# Designing a minibinder for mannose-6-phosphate isomerase

The target is a bacterial mannose-6-phosphate isomerase, or possibly one domain of it, and the binder is a helical protein of 68 residues.

Target sequence: MEHDVRPWGEYWVLGNASTHKVKRILVNPGGRLSLQYHFKRSEVWTIIEGIGTITINNNIQDYCPGQVAQIPQGAHHRIENKTNNPLIFIEVQYGTYFGEDDIVRVEDDYNRK

Starting design: MTEEDRMFRALVGPMVRVSEDPSADVIREMEREVRPQRRYARRSGSEAARIFLAVGELVLREAKRRRQ

Modelled complex:
Amino acid sequence: MEHDVRPWGEYWVLGNASTHKVKRILVNPGGRLSLQYHFKRSEVWTIIEGIGTITINNNIQDYCPGQVAQIPQGAHHRIENKTNNPLIFIEVQYGTYFGEDDIVRVEDDYNRK
Amino acid sequence: MTEEDRMFRALVGPMVRVSEDPSADVIREMEREVRPQRRYARRSGSEAARIFLAVGELVLREAKRRRQ
Repeated sequence: MEHDVRPWGEYWVLGNASTHKVKRILVNPGGRLSLQYHFKRSEVWTIIEGIGTITINNNIQDYCPGQVAQIPQGAHHRIENKTNNPLIFIEVQYGTYFGEDDIVRVEDDYNRK
Repeated sequence: MTEEDRMFRALVGPMVRVSEDPSADVIREMEREVRPQRRYARRSGSEAARIFLAVGELVLREAKRRRQ
């Protein structure tokens, strides 16, 4: 199982197929992902544990376990853990291409390329 | 196409629909889609299948809670 560590937490790749890619993502207390968008995929985020503050374009909303956020292709999006507990969610990517080079980071707390 | 791919494709749509509209009809649709995936997950050695089933079950439980 593919596993990667990032400044805000870590993720595991649970499935990787031609039509979709599935990750389990852990966001540390106080962590947030970059505000980003991508051209070639859409995503569905399902909260498993904790509370995620999710930005999708101009909308910011809290999501709790069992709630689902749909991220259309091209939408600016970010998830943040504003709590003192772990945030765990499942990210499902679907579209034509899932490479990391399709990601455009608009705001990045960790000054990545 | 693998069985995991079929499971994933079968559940993502219903999960989105029931989270947006937890009406009885949409919940029943989700329940119909989950049922065969329980059988696959029980027989499978795939950690991914077990986790994804658990996700679907959680979404369904939350939708039922919201309907109350």

The starting design lays helices 1 and 3 against a largely hydrophobic surface of the target's β-strands. On helix 1, D5 hydrogen-bonds to target H20, while F8, V12, V16 and S19 cover a stretch running from H20 and V22 past V92 and V44 to V68. On helix 3, A48 and I51 meet target L14, and V55, L58, V59 and E62 lie over the region around I48 and G66.

Every structure and every change in binding here is computed, not measured. Each mutant carries one mutation in the binder and is compared with the working design, the best one so far.

## 1. S19P

S19, on helix 1, rests against target V68. With proline in its place, predicted binding is worse than that of the working design. The mutant cannot be placed on the target with confidence. Proline lacks a backbone NH and tends to distort helices, which probably unsettles this part of the interface.

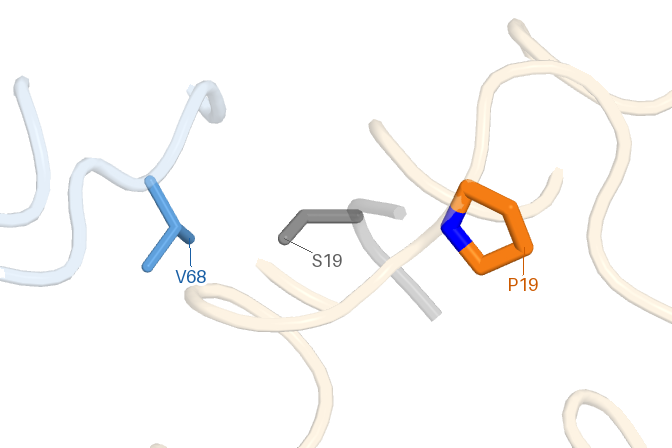
S19P, laid onto the earlier pose near target V68, with the old side chain gray, the new one orange and target residues blue. Each close-up shows one of several predicted models, with close polar atoms joined by dashes; the text counts only contacts that most of the models share.

## 2. V59Q

V59, on helix 3, packs against target G66 and V68. On the prediction, I'd call glutamine here a loss for binding. No reliable pose emerges. A longer side chain with a polar amide is likely a poor substitute for compact valine against this nonpolar spot.

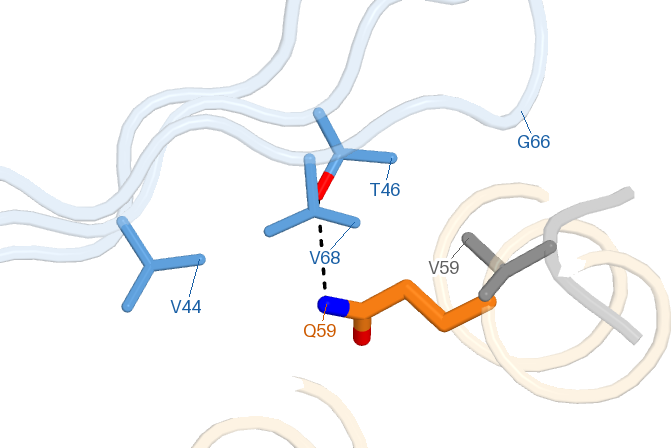
V59Q with target V44, T46, G66 and V68.

## 3. S19Y

Tyrosine now replaces the small serine beside target V68. The model suggests that S19Y may make the binder less potent. Its position on the target is uncertain, so we can only infer that the aromatic ring is too bulky for the space.

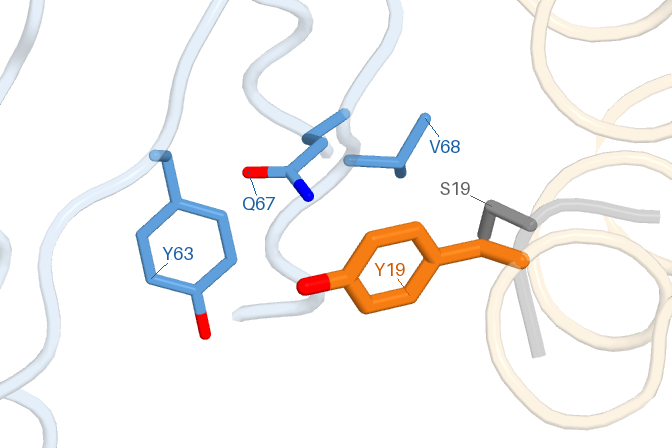
S19Y with target Y63, Q67 and V68.

## 4. D5T

D5, near the start of helix 1, both hydrogen-bonds to target H20 and lies against it. For the threonine mutant, the computed verdict is an impaired binder, with no dependable pose. Threonine can form hydrogen bonds, but its neutral hydroxyl probably cannot stand in for a carboxylate next to histidine.

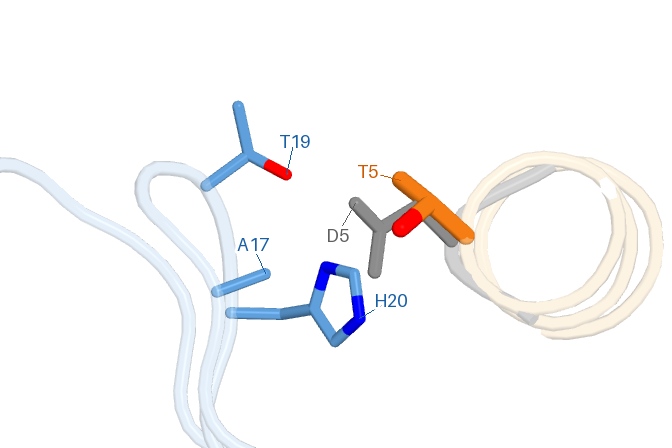
D5T, laid onto the earlier pose, with target A17, T19 and H20.

## 5. S19N

Asparagine takes the place of S19, whose contact is with target V68. Predicted binding is far better than that of the working design. N19 keeps the packing and adds a hydrogen bond to the V68 backbone. Its amide seems to reach a backbone group that serine misses, without tyrosine's bulk or proline's strain. S19N is carried forward.

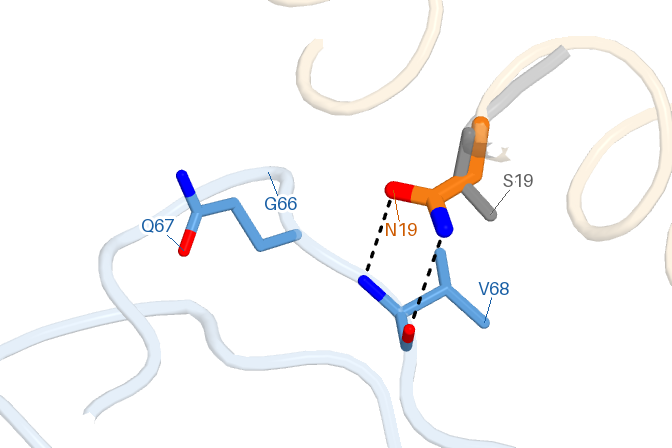
S19N with target G66, Q67 and V68.

## 6. I51A

In the new working design, I51 on helix 3 packs against target L14 and R24. I'd call its change to alanine a heavy loss for predicted binding. The model no longer settles on a pose. A methyl group presumably cannot cover the leucine and the arginine's hydrocarbon stem as isoleucine does.

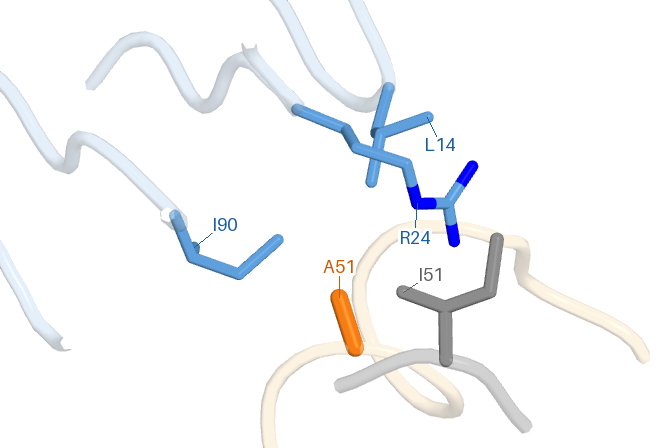
I51A with target L14, R24 and I90.

## 7. E20G

E20, on helix 1, forms a hydrogen bond with target Q70 in the working design. Glycine here is expected to make the binder much less potent. G20 has no lasting contact with the target. The binder also loses the D5 hydrogen bond to H20 and the packing of R9 on H20 and M15 on T46. Removing a polar anchor while adding a flexible residue may loosen the whole helix.

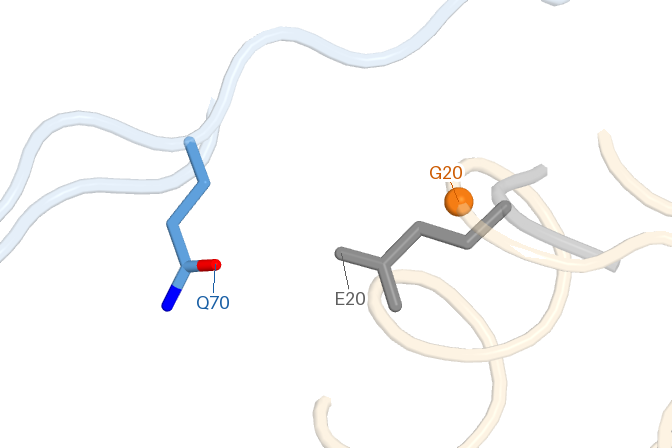
E20G with target Q70.

## 8. F8I

The ring of F8, on helix 1, now lies against target L14, G15 and V22. With isoleucine there, the predicted verdict is a weaker binder. I8 only grazes H20 and V22. Binder D5 gains contact with A17 but loses its hydrogen bond to H20, and M15 leaves T46. Hydrophobicity alone seems insufficient here, where a flat ring can spread over the glycine and its neighbors.

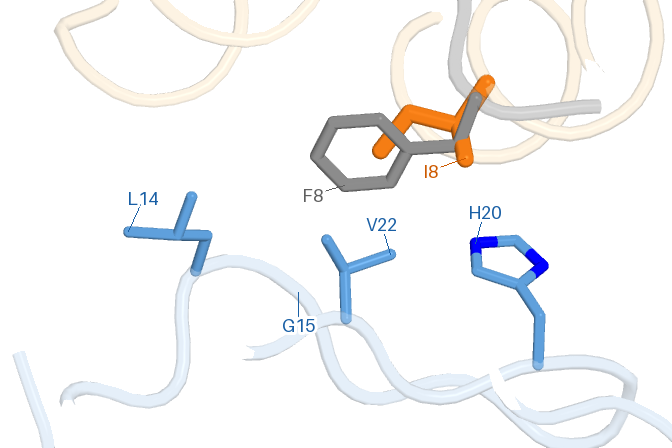
F8I with target L14, G15, H20 and V22.

## 9. E47Q

E47, on helix 3, touches target M1, which sits in a loop. After the change to glutamine, computed binding is far worse than that of the working design. Q47 just brushes M1 and L14. The hydrogen bonds from binder D5 to H20 and E20 to Q70 disappear, as does the packing of I51 on R24. Since glutamine has nearly the same shape, the lost charge is the likely cause, though the M1 contact does not explain so large an effect.

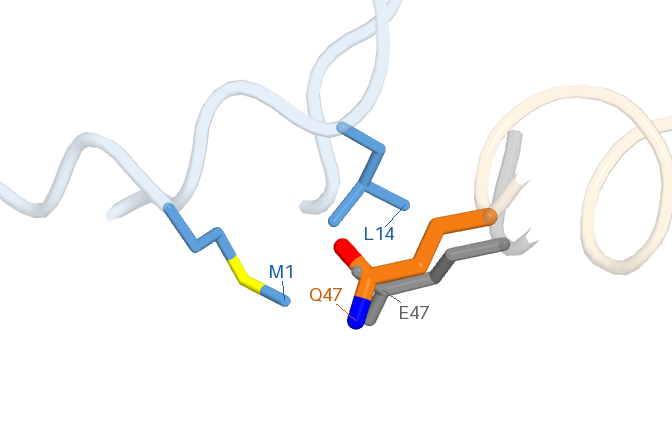
E47Q, with the old binder laid onto the new pose, beside target M1 and L14.

## 10. E47R

The same glutamate next to target M1 becomes arginine, reversing the charge. Going by the prediction, I'd call this a severe setback for binding. No trustworthy pose is found. Both substitutions suggest a preference for negative charge here, perhaps because target R24 is nearby, although E47 shows no salt bridge to it.

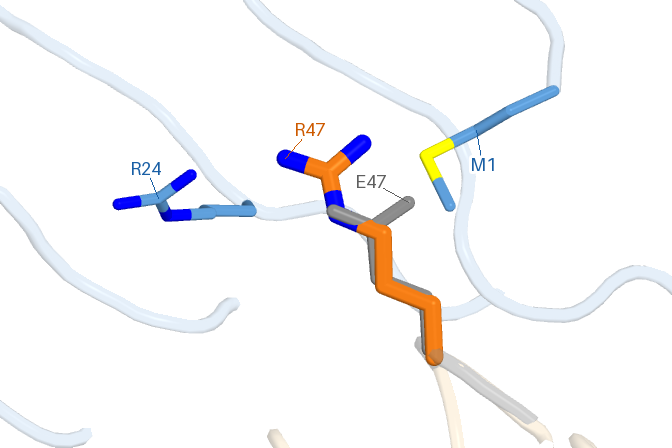
E47R, laid onto the earlier pose, with target M1 and R24.

## 11. V55A

V55, in the middle of helix 3, packs against target T46, I48 and I90. Alanine here is predicted to make the binder much more potent. A55 makes only light contact with those same residues, so added packing at this position cannot account for the gain. Valine may be slightly too large for the helix to sit comfortably, and alanine also favors helix formation. V55A joins S19N in the working design.

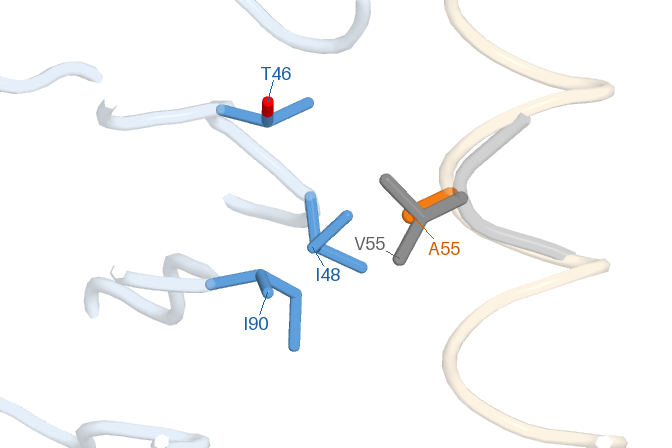
V55A with target T46, I48 and I90.

## 12. A54L

The neighboring A54 makes no persistent contact with the target. For its leucine mutant, the modelled verdict is a badly impaired binder. L54 does reach target I48, but a new hydrophobic contact is not necessarily a useful one. The extra bulk may keep helix 3 from settling close to the strands.

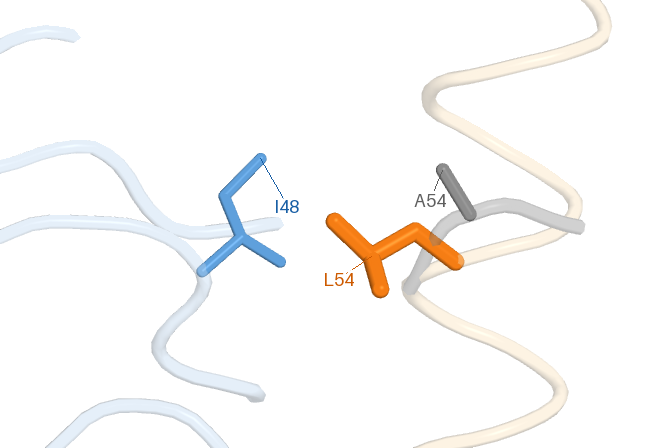
A54L with target I48.

## 13. F52L

F52, on helix 3, packs against target V22, I90 and V92 in the working design. With leucine instead, predicted binding is worse. L52 has no stable contact with the target, and a new contact between binder F8 and H20 does not make up for it. Leucine is apparently too short to fill this hydrophobic patch.

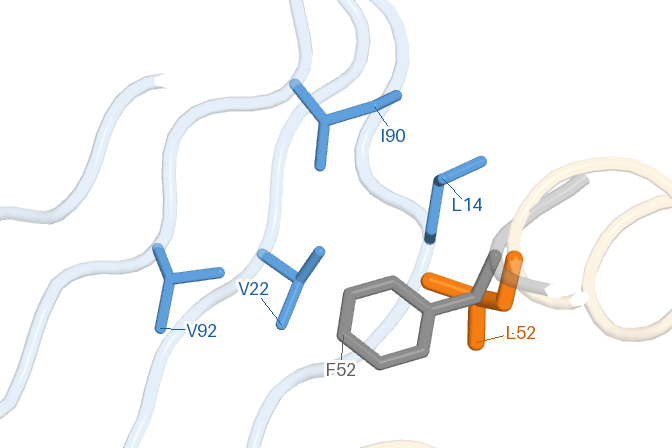
F52L with target L14, V22, I90 and V92.

## 14. D5H

D5, the hydrogen-bond partner of target H20, is changed to histidine. I'd call this a major loss for computed binding. The mutant's placement is too uncertain to read contacts from. Histidine and threonine differ greatly in shape, yet both lack the negative charge, which points to the carboxylate as the useful feature.

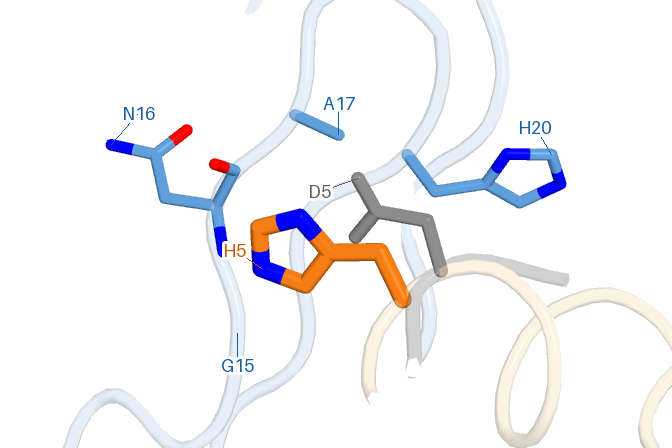
D5H with target G15, N16, A17 and H20.

## 15. R67A

R67, at the far end of helix 3, has no regular contact with the target. According to the model, alanine here may make the binder more potent. A67 stays clear of the target too, so contacts do not explain the gain. Removing a positive charge from an arginine-rich tail might help indirectly. R67A is kept alongside S19N and V55A.

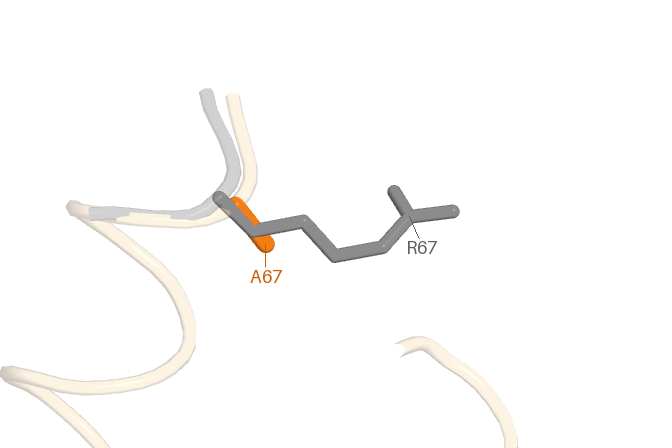
R67A, with no target residue close enough to be drawn.

## 16. V59A

V59, still against target G66 and V68, is shortened to alanine. The predicted verdict is a poorer binder. A59 scarcely reaches either residue, and binder F8 loses contact with L14. Taken with V59Q, this suggests that the site needs a nonpolar side chain of about valine's size.

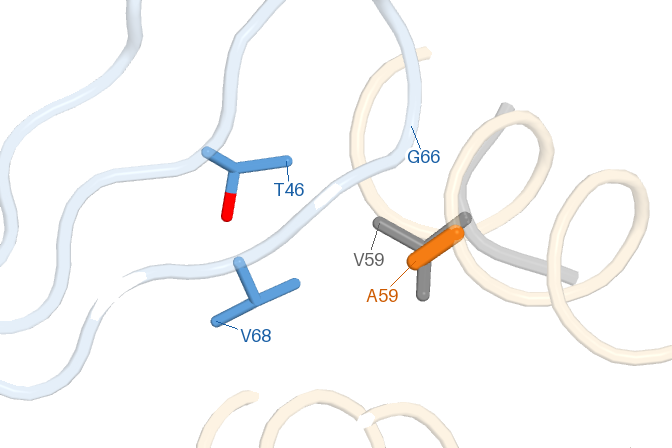
V59A with target T46, G66 and V68.

## 17. R17E

R17, on helix 1, makes no sustained contact with the target. After its change to glutamate, predicted binding is far worse than that of the working design. E17 does not engage the target either. Binder N19 gains contact with Q67, but F8 comes off L14 and G15, and E20 loses its hydrogen bond to Q70. The effect looks indirect: E17 may repel the binder's own E20, about a turn away, and disturb the helix.

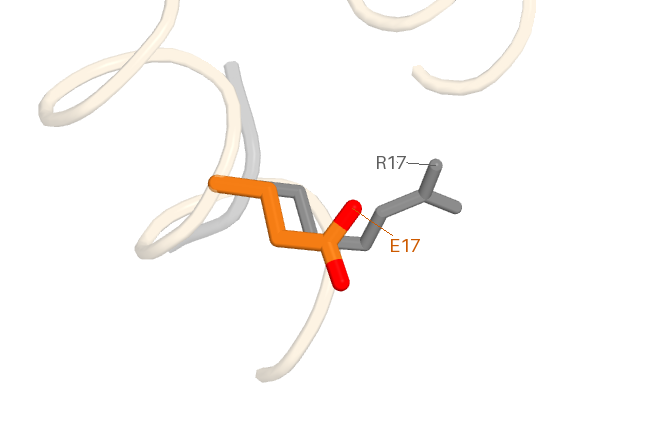
R17E, with no target residue near enough to be shown.

## 18. E62N

E62, on helix 3, lies against target G66. I'd call asparagine here neutral for predicted binding. N62 keeps the same contact, which apparently depends on neither glutamate's charge nor its full length. The working design retains E62.

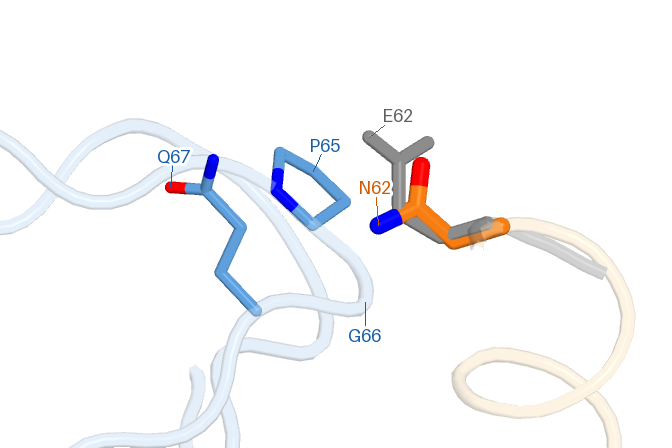
E62N with target P65, G66 and Q67.

## The final design

The best design combines S19N, V55A and R67A. It is predicted to bind far better than the starting design, and its interface is modelled with confidence.

Final sequence: MTEEDRMFRALVGPMVRVNEDPSADVIREMEREVRPQRRYARRSGSEAARIFLAAGELVLREAKRRAQ

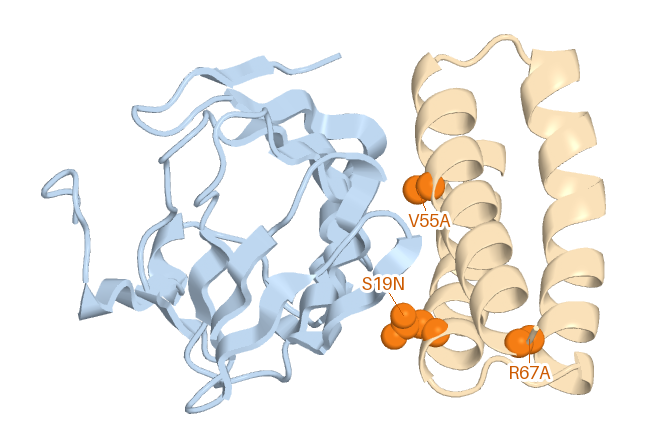
The final complex, with the target pale blue, the binder pale orange and the side chains that differ from the start as orange spheres.

## What this target wants from a binder

The predictions favor hydrophobic side chains sized to each site. Phenylalanine suits binder position 8, over target L14, G15 and V22, and position 52, over V22, I90 and V92. Isoleucine suits position 51, against L14 and R24, and valine suits position 59, against G66 and V68. Smaller replacements fare worse at each, while positions 54 and 55, near target I48, do best with alanine. Binder V12, M15, V16, A48 and L58 also pack against the target, though they are untested.

Around this core, the predictions favor specific polar partners: D5 for target H20, N19 for the V68 backbone and E20 for Q70. They also prefer glutamate at binder position 47 and, away from the target, arginine over glutamate at 17 and alanine over arginine at 67. Position 62 accepts either glutamate or asparagine.

On this computed evidence, avoid removing the acidic side chains at binder positions 5, 20 and 47, putting proline or tyrosine at 19, placing a polar group at 59, or adding bulk at 54 and 55.